# Shaping a minibinder against a Chloroflexota tail protein

Target, a tail protein from Chloroflexota (possibly one domain of it): MSSFVYNKAKSAILKGEINLLTDTIKVALVGSGYTADKDADEFFDDISNEVSGTGYTAGGKVLSNKGITVEDANDLASFDADDPTWTVSTVTARAAVLYKDTGLASTSPLIAYIDFGQDFSKAGADFTIQWDSAGIFYLGES

Starting design, a 79-residue minibinder: DEAARRARLAELARQMEPLAAELRRRFRRPDGRVEHFAPVRVYFPDGLPIEIFDDDYYDDDDQPLLDRYRELSRQAVAL

Co-folded model of the target and the binder:
Amino acid sequence: MSSFVYNKAKSAILKGEINLLTDTIKVALVGSGYTADKDADEFFDDISNEVSGTGYTAGGKVLSNKGITVEDANDLASFDADDPTWTVSTVTARAAVLYKDTGLASTSPLIAYIDFGQDFSKAGADFTIQWDSAGIFYLGES
Amino acid sequence: DEAARRARLAELARQMEPLAAELRRRFRRPDGRVEHFAPVRVYFPDGLPIEIFDDDYYDDDDQPLLDRYRELSRQAVAL
């Protein structure tokens, strides 16, 4: 299992079409039926098997308190946000997808695929993705 | 019952923590890649936080350790 930034997202960021801080960035949950194509998937309507169930609204949740931190000592910049929680949910999630929400799935660029490596399912429970203290993802040298 | 569930979760946490600590120690960023993901944790309130160790940061020698941790995490999620 692997997490990645979609290749077309890299292009959109370089063109200034995605601004992680000022744009509305959402996190959606997908089931194991979605086979993420790092090369071909470009917009939110390219995903399949978005989760459904009690406590989950299609399109997922807006990331709050987004930030970018430059770490000169480590030659990187990181993107972070608050941890999202779906309250009293009944879903089976395999992965999360980050994307810019433009209001239409066909024009909402995908950004990142975050693989959980297994299905997470529990009826009627809160479900939380806890980002690391170092952030969600970063650009930089090894 | 609930006490038995909590006891089983406590035992899984005890087994999982040394594996997670070793996996954090072995973490390596691959050469030539410029985007990286920090580990994420996923959890339910009455369960264990499950740390997600991405294959991209490990090699074949780490696979038995990854397999063992992931097996225990599946048991924890099922409780």

The site spans the target's N-terminus and its C-terminal strands and loops. Binder residues 34 to 43 form backbone hydrogen bonds along the target, F37 lies among the target's F4, V5, A112, I114 and F137, and V42, F44, I50 and I52 gather around the target's F120. All structures and binding outcomes here are computed, not measured.

Each mutant is built on the running best, initially the starting design, and compared with it.

## The loops facing the target's termini

The first mutant combines R28K, R33L and D54Y. R28 has no lasting target contact, R33 and D54 both hydrogen bond to the backbone of the target's S3, and D54 also touches the target's S2. Predicted binding is weaker. Y54 reaches the target's M1 through S3 and D115, and L33 rests on its L139 and G140, but neither keeps the bond to the S3 backbone. That loss may outweigh the added packing, though no swap is isolated.

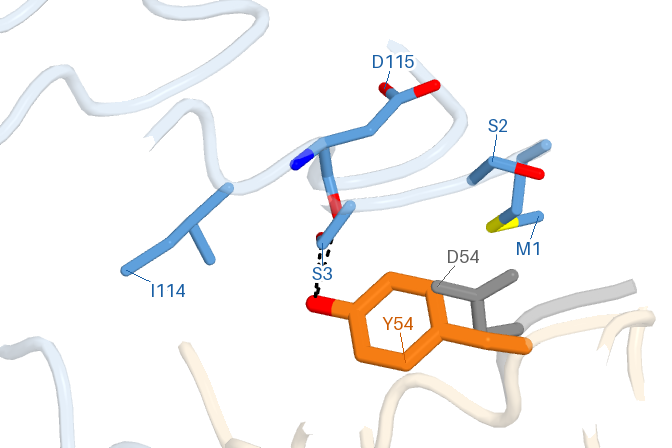
D54Y beside the target's M1, S2, S3 and D115, with the old side chain gray, the new one orange and target residues blue. Only one of the repeated predictions is pictured each time, with dashes for its possible hydrogen bonds; the description keeps to bonds found in a majority of the models.

D56R replaces an aspartate that hydrogen bonds to the target's S2. This mutant is expected to be a weaker binder. R56 bonds to the target's S3 backbone instead, while the binder's R33 loses its own bond there and E35 loses a salt bridge to the target's K10. A long cation may unsettle its neighbors.

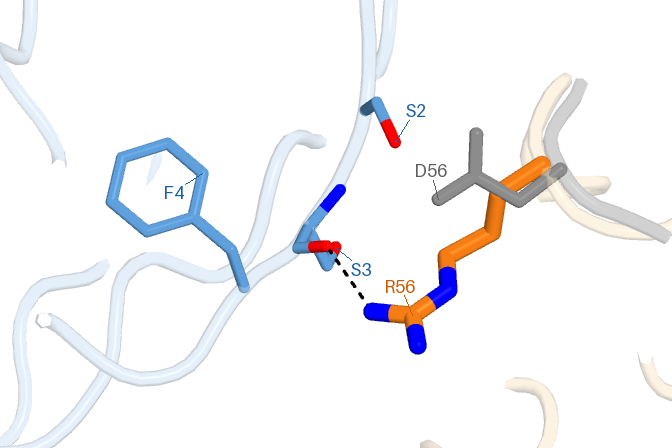
D56R with the target's S2, S3 and F4.

Next come V34T, R74S and L79I. V34 pairs backbone to backbone with the target's G140, while R74 and L79 only graze the target's Q118 and K122. Predicted binding is essentially unchanged, and the starting design stays. The contacts persist, as expected for a bond that needs no particular side chain.

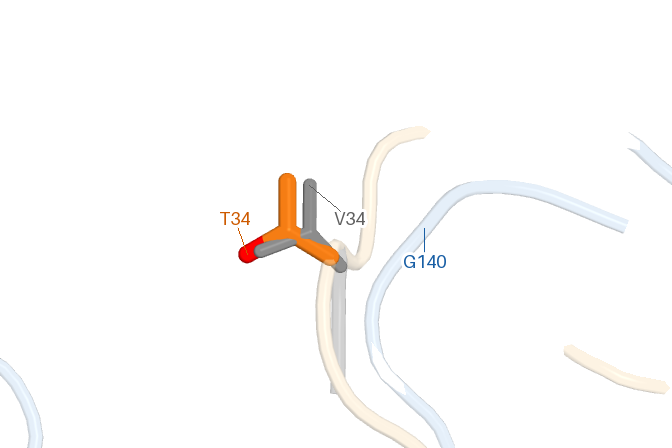
V34T with the target's G140.

R33K shortens the side chain that bonds to the target's S3 backbone. The prediction hardly moves. K33 just brushes the target's S3 and G140, suggesting that the bond is dispensable.

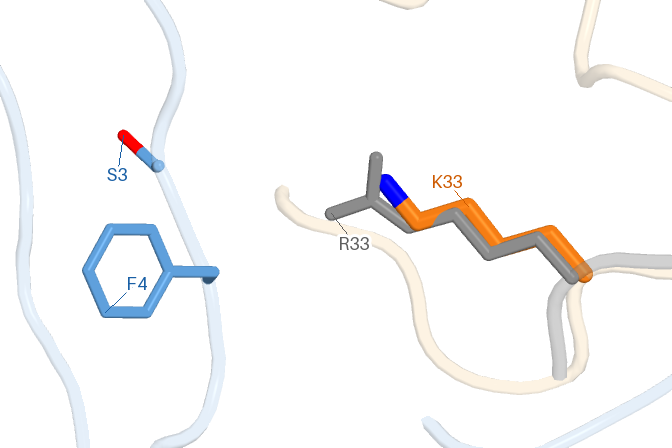
R33K with the target's S3 and F4.

R33Q removes the charge from that same arginine. Again, predicted binding is comparable, and R33 stays. Q33 merely skims the target's G140, so the charge seems unnecessary too.

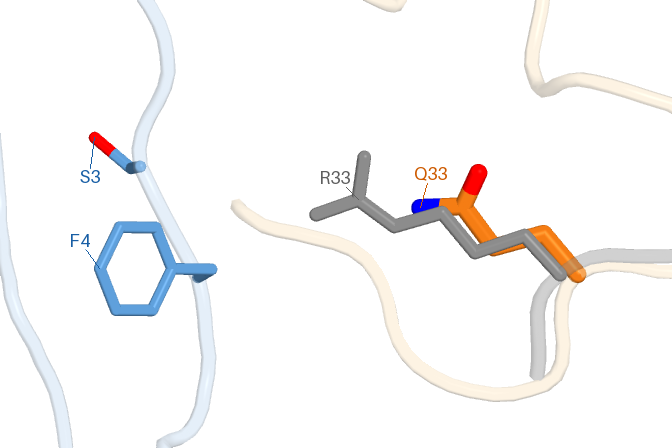
R33Q with the target's S3 and F4.

## The central segment and its flanking loops

E35D, A38H and V42I arrive together. E35 touches the target's V5 and forms a salt bridge with its K10. A38 touches the target's D132 and pairs with its I136 backbone, and V42 sits against its F116, F120 and F127. Predicted binding is stronger, making this the running best.

D35 keeps the salt bridge and adds a hydrogen bond to the target's V5 backbone. H38 spreads onto the target's A134, G135 and Y138, bonding to the A134 backbone, and the extra carbon of I42 reaches the target's I129. Any of these closer fits could contribute.

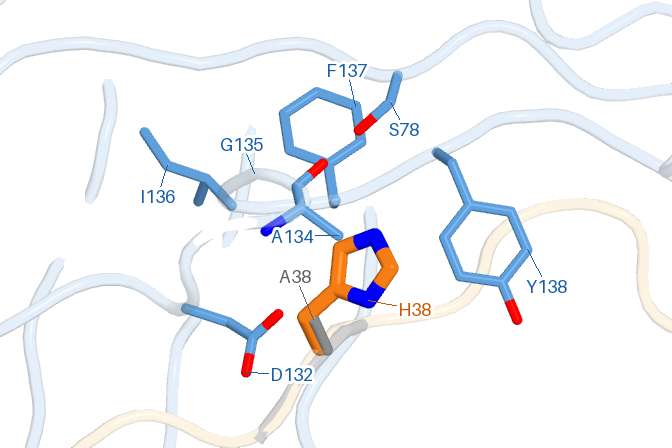
A38H with the target's D132, A134, G135, I136 and Y138.

D56E lengthens the acid that bonds to the target's S2. The result is weaker predicted binding. E56 keeps that bond, but the binder's D35 lets go of the target's V5, and V40 of its I114. Side-chain length apparently matters even when charge is preserved.

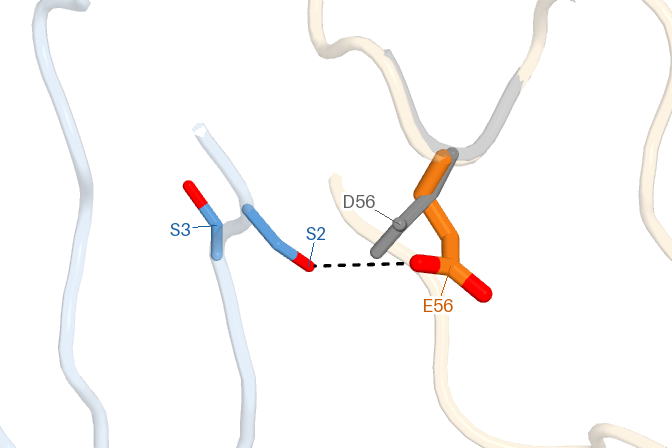
D56E with the target's S2 and S3.

Another mutant carries R29F, I42V and I52M. R29 hydrogen bonds to the target's Y138 and touches its S142, I42 fills the patch reaching its I129, and I52 contacts its M1, F116 and F120. This design is expected to bind more weakly. F29 leaves the target's Y138, V42 no longer reaches its I129, and M52 loses its M1. The cost cannot be assigned among them.

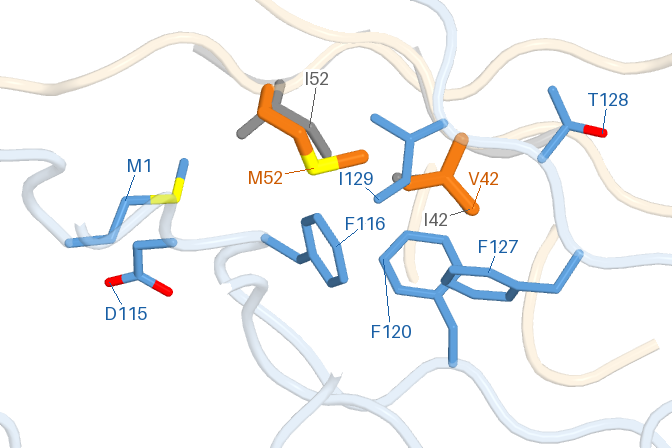
I42V and I52M with the target's M1, F116, F120, F127 and I129.

F53L changes a residue in only glancing contact with the target's M1. Predicted binding weakens. L53 is just as peripheral, yet the binder's R33 and D35 lose their bonds to the target's backbone. The phenylalanine may support the binder's own shape.

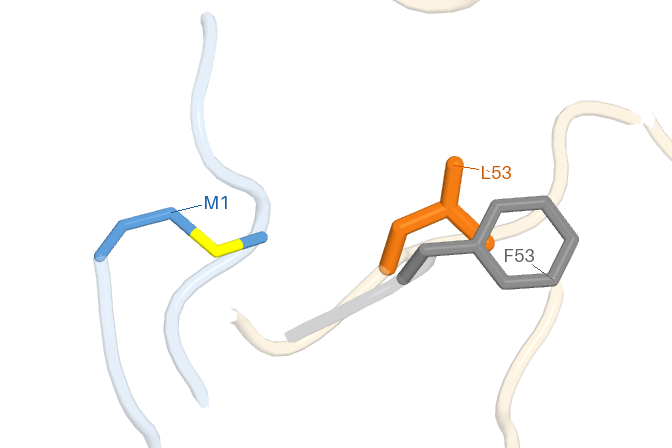
F53L with the target's M1.

R29Q alters the arginine lying on the target's Y138 and S142. A weaker binder is predicted. Q29 preserves both contacts, including the hydrogen bond to Y138, so local contacts do not explain this, although the binder's V40 and I52 lose some packing.

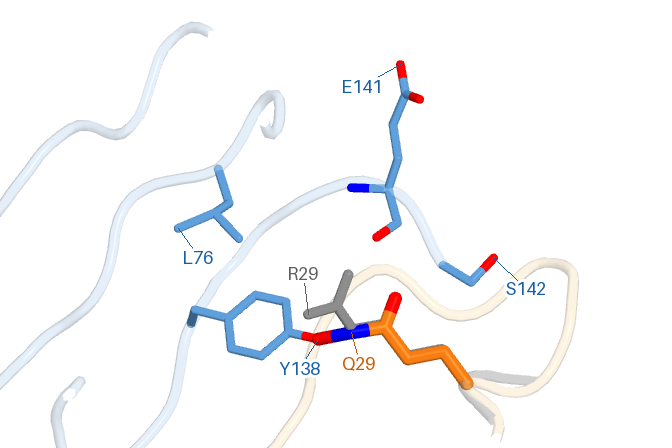
R29Q with the target's Y138, E141 and S142.

V34I enlarges the residue paired with the target's G140. Predicted binding holds level, and the swap is not kept. As with threonine, the backbone bond survives.

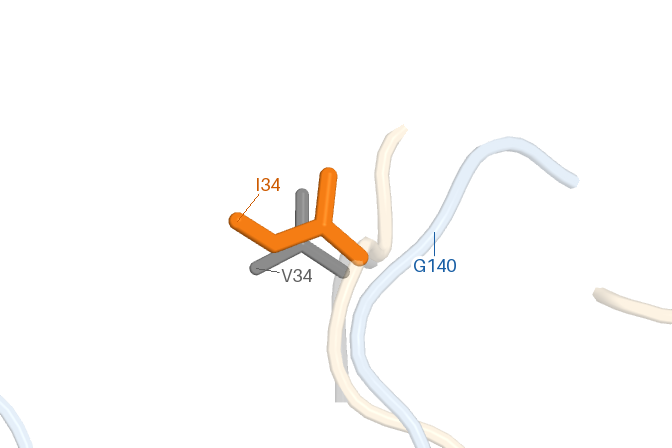
V34I with the target's G140.

## The strand edge and its surroundings

H38P replaces the histidine that covers the target's D132, A134, G135 and Y138 and bonds to its A134 and I136 backbones. Predicted binding is stronger, and this becomes the running best. P38 gives up both bonds but still rests on the target's D132, A134 and Y138. Its ring probably stiffens the loop in a shape that fits.

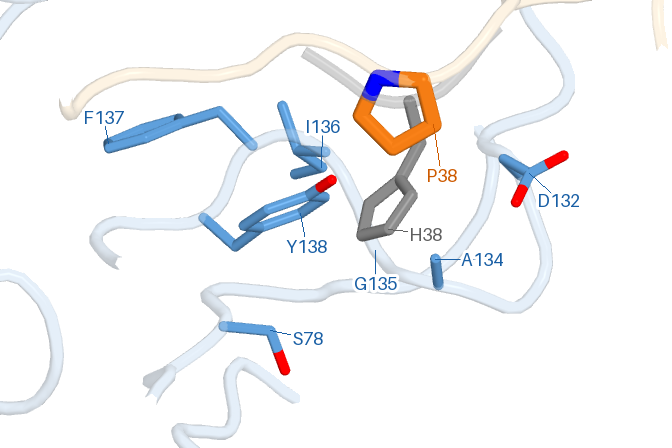
H38P with the target's D132, A134, I136 and Y138.

P45D changes a proline just past the binder's strand that leans on the target's D126. The mutant is expected to be a stronger binder and is carried forward. Unlike proline, aspartate has a backbone NH, and D45 now pairs with the backbone of the target's D126. The binder's D46 also gains a salt bridge to the target's K122. These gains appear to outweigh bringing two acids together.

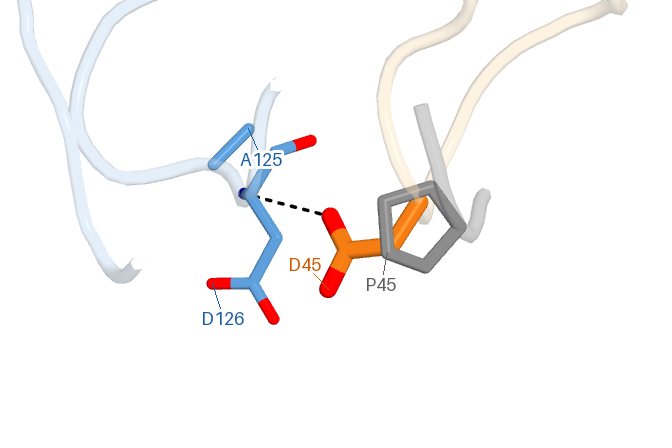
P45D with the target's A125 and D126.

P38G removes the ring that rests on the target's D132, A134 and Y138. Weaker binding is predicted. G38 restores the backbone bond to the target's I136 but loses the ring's packing, and the binder's D35 slips off the target's V5. Shape and rigidity seem to count for more here than that bond.

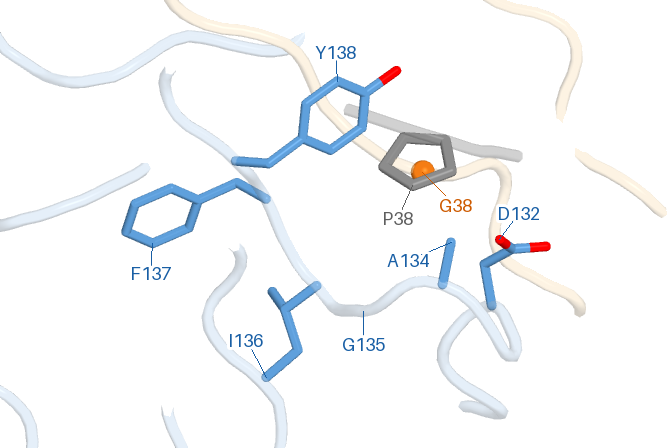
P38G with the target's D132, A134, I136 and Y138.

R29N, G32N and V40P are tried together. R29 now touches the target's Y138 and S142 without a hydrogen bond, G32 has no stable contact, and V40 lies on the target's W131. Predicted binding strengthens, giving a new running best. N29 hydrogen bonds to the target's Y138, N32 stays clear, and P40 remains on its W131. The bond or a stiffer backbone may help, but Q29 made such a bond without benefit, and no swap can be credited alone.

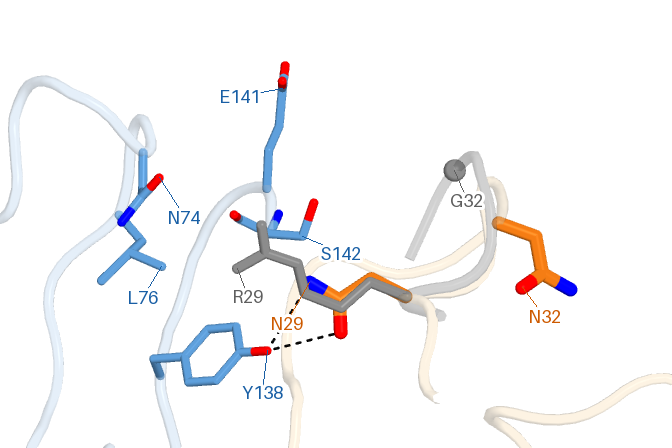
R29N and G32N with the target's Y138, E141 and S142.

D56N, S73L and V77A span a loop and the second helix. D56 bonds to the target's S2, S73 skims its Q118, and V77 contacts its Q118 and F120. This combination is expected to be a weaker binder. N56 keeps its bond and adds one to the target's S3 backbone, while L73 takes over Q118 from the smaller A77. The binder's I50 leaves the target's F120, and R70 leaves its M1. Looser packing or the missing charge could be responsible.

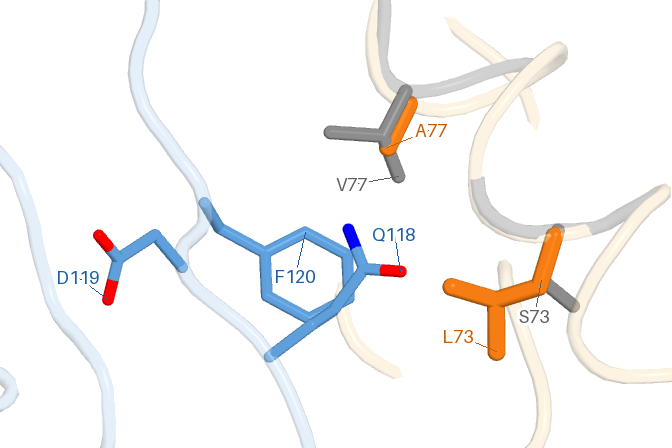
V77A and S73L with the target's Q118, D119 and F120.

D45P puts proline back where aspartate pairs with the target's D126. Predicted binding is weaker. The backbone pairing disappears, along with the salt bridge from the binder's D46 to the target's K122, supporting the earlier explanation.

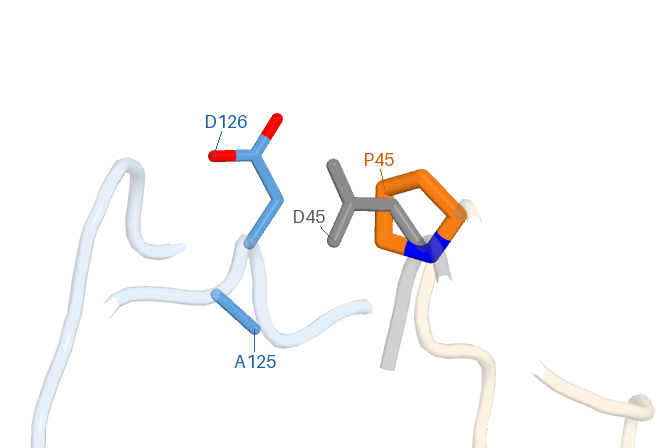
D45P with the target's A125 and D126.

## What this target wants

The overall best carries R29N, G32N, E35D, A38P, V40P, V42I and P45D. It is predicted to bind far more strongly than the start, with a confidently modelled interface.

Final design: DEAARRARLAELARQMEPLAAELRRRFRNPDNRVDHFPPPRIYFDDGLPIEIFDDDYYDDDDQPLLDRYRELSRQAVAL

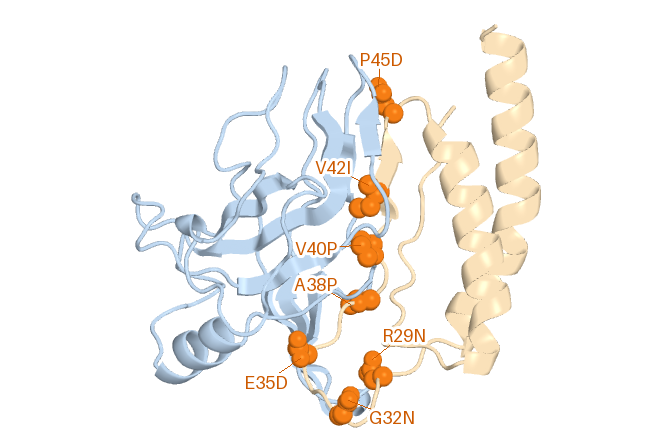
The final complex, with the target pale blue, the binder pale orange and side chains that differ from the start as orange spheres.

The predictions favor a binder that follows the target's exposed backbone, pairing positions 34, 36, 41, 43 and 45 with the target's G140, Y138, Q130, T128 and D126. Hydrophobic side chains fill in alongside: F37 near the target's F4 and F137, and I42, F44, I50, I52 and V77 around its F120. F37, F44 and I50 were never varied, so their importance rests on contacts alone.

The clearest preferences are proline at 38, aspartate rather than proline at 45, a short acid at 56 and phenylalanine over leucine at 53. N29, N32, D35, P40 and I42 are favored only as parts of combinations. Position 33 tolerates lysine or glutamine, and 34 accepts other β-branched residues. The predictions discourage glycine at 38, longer side chains at 56 and glutamine at 29, and they show that an added contact need not improve the whole fit.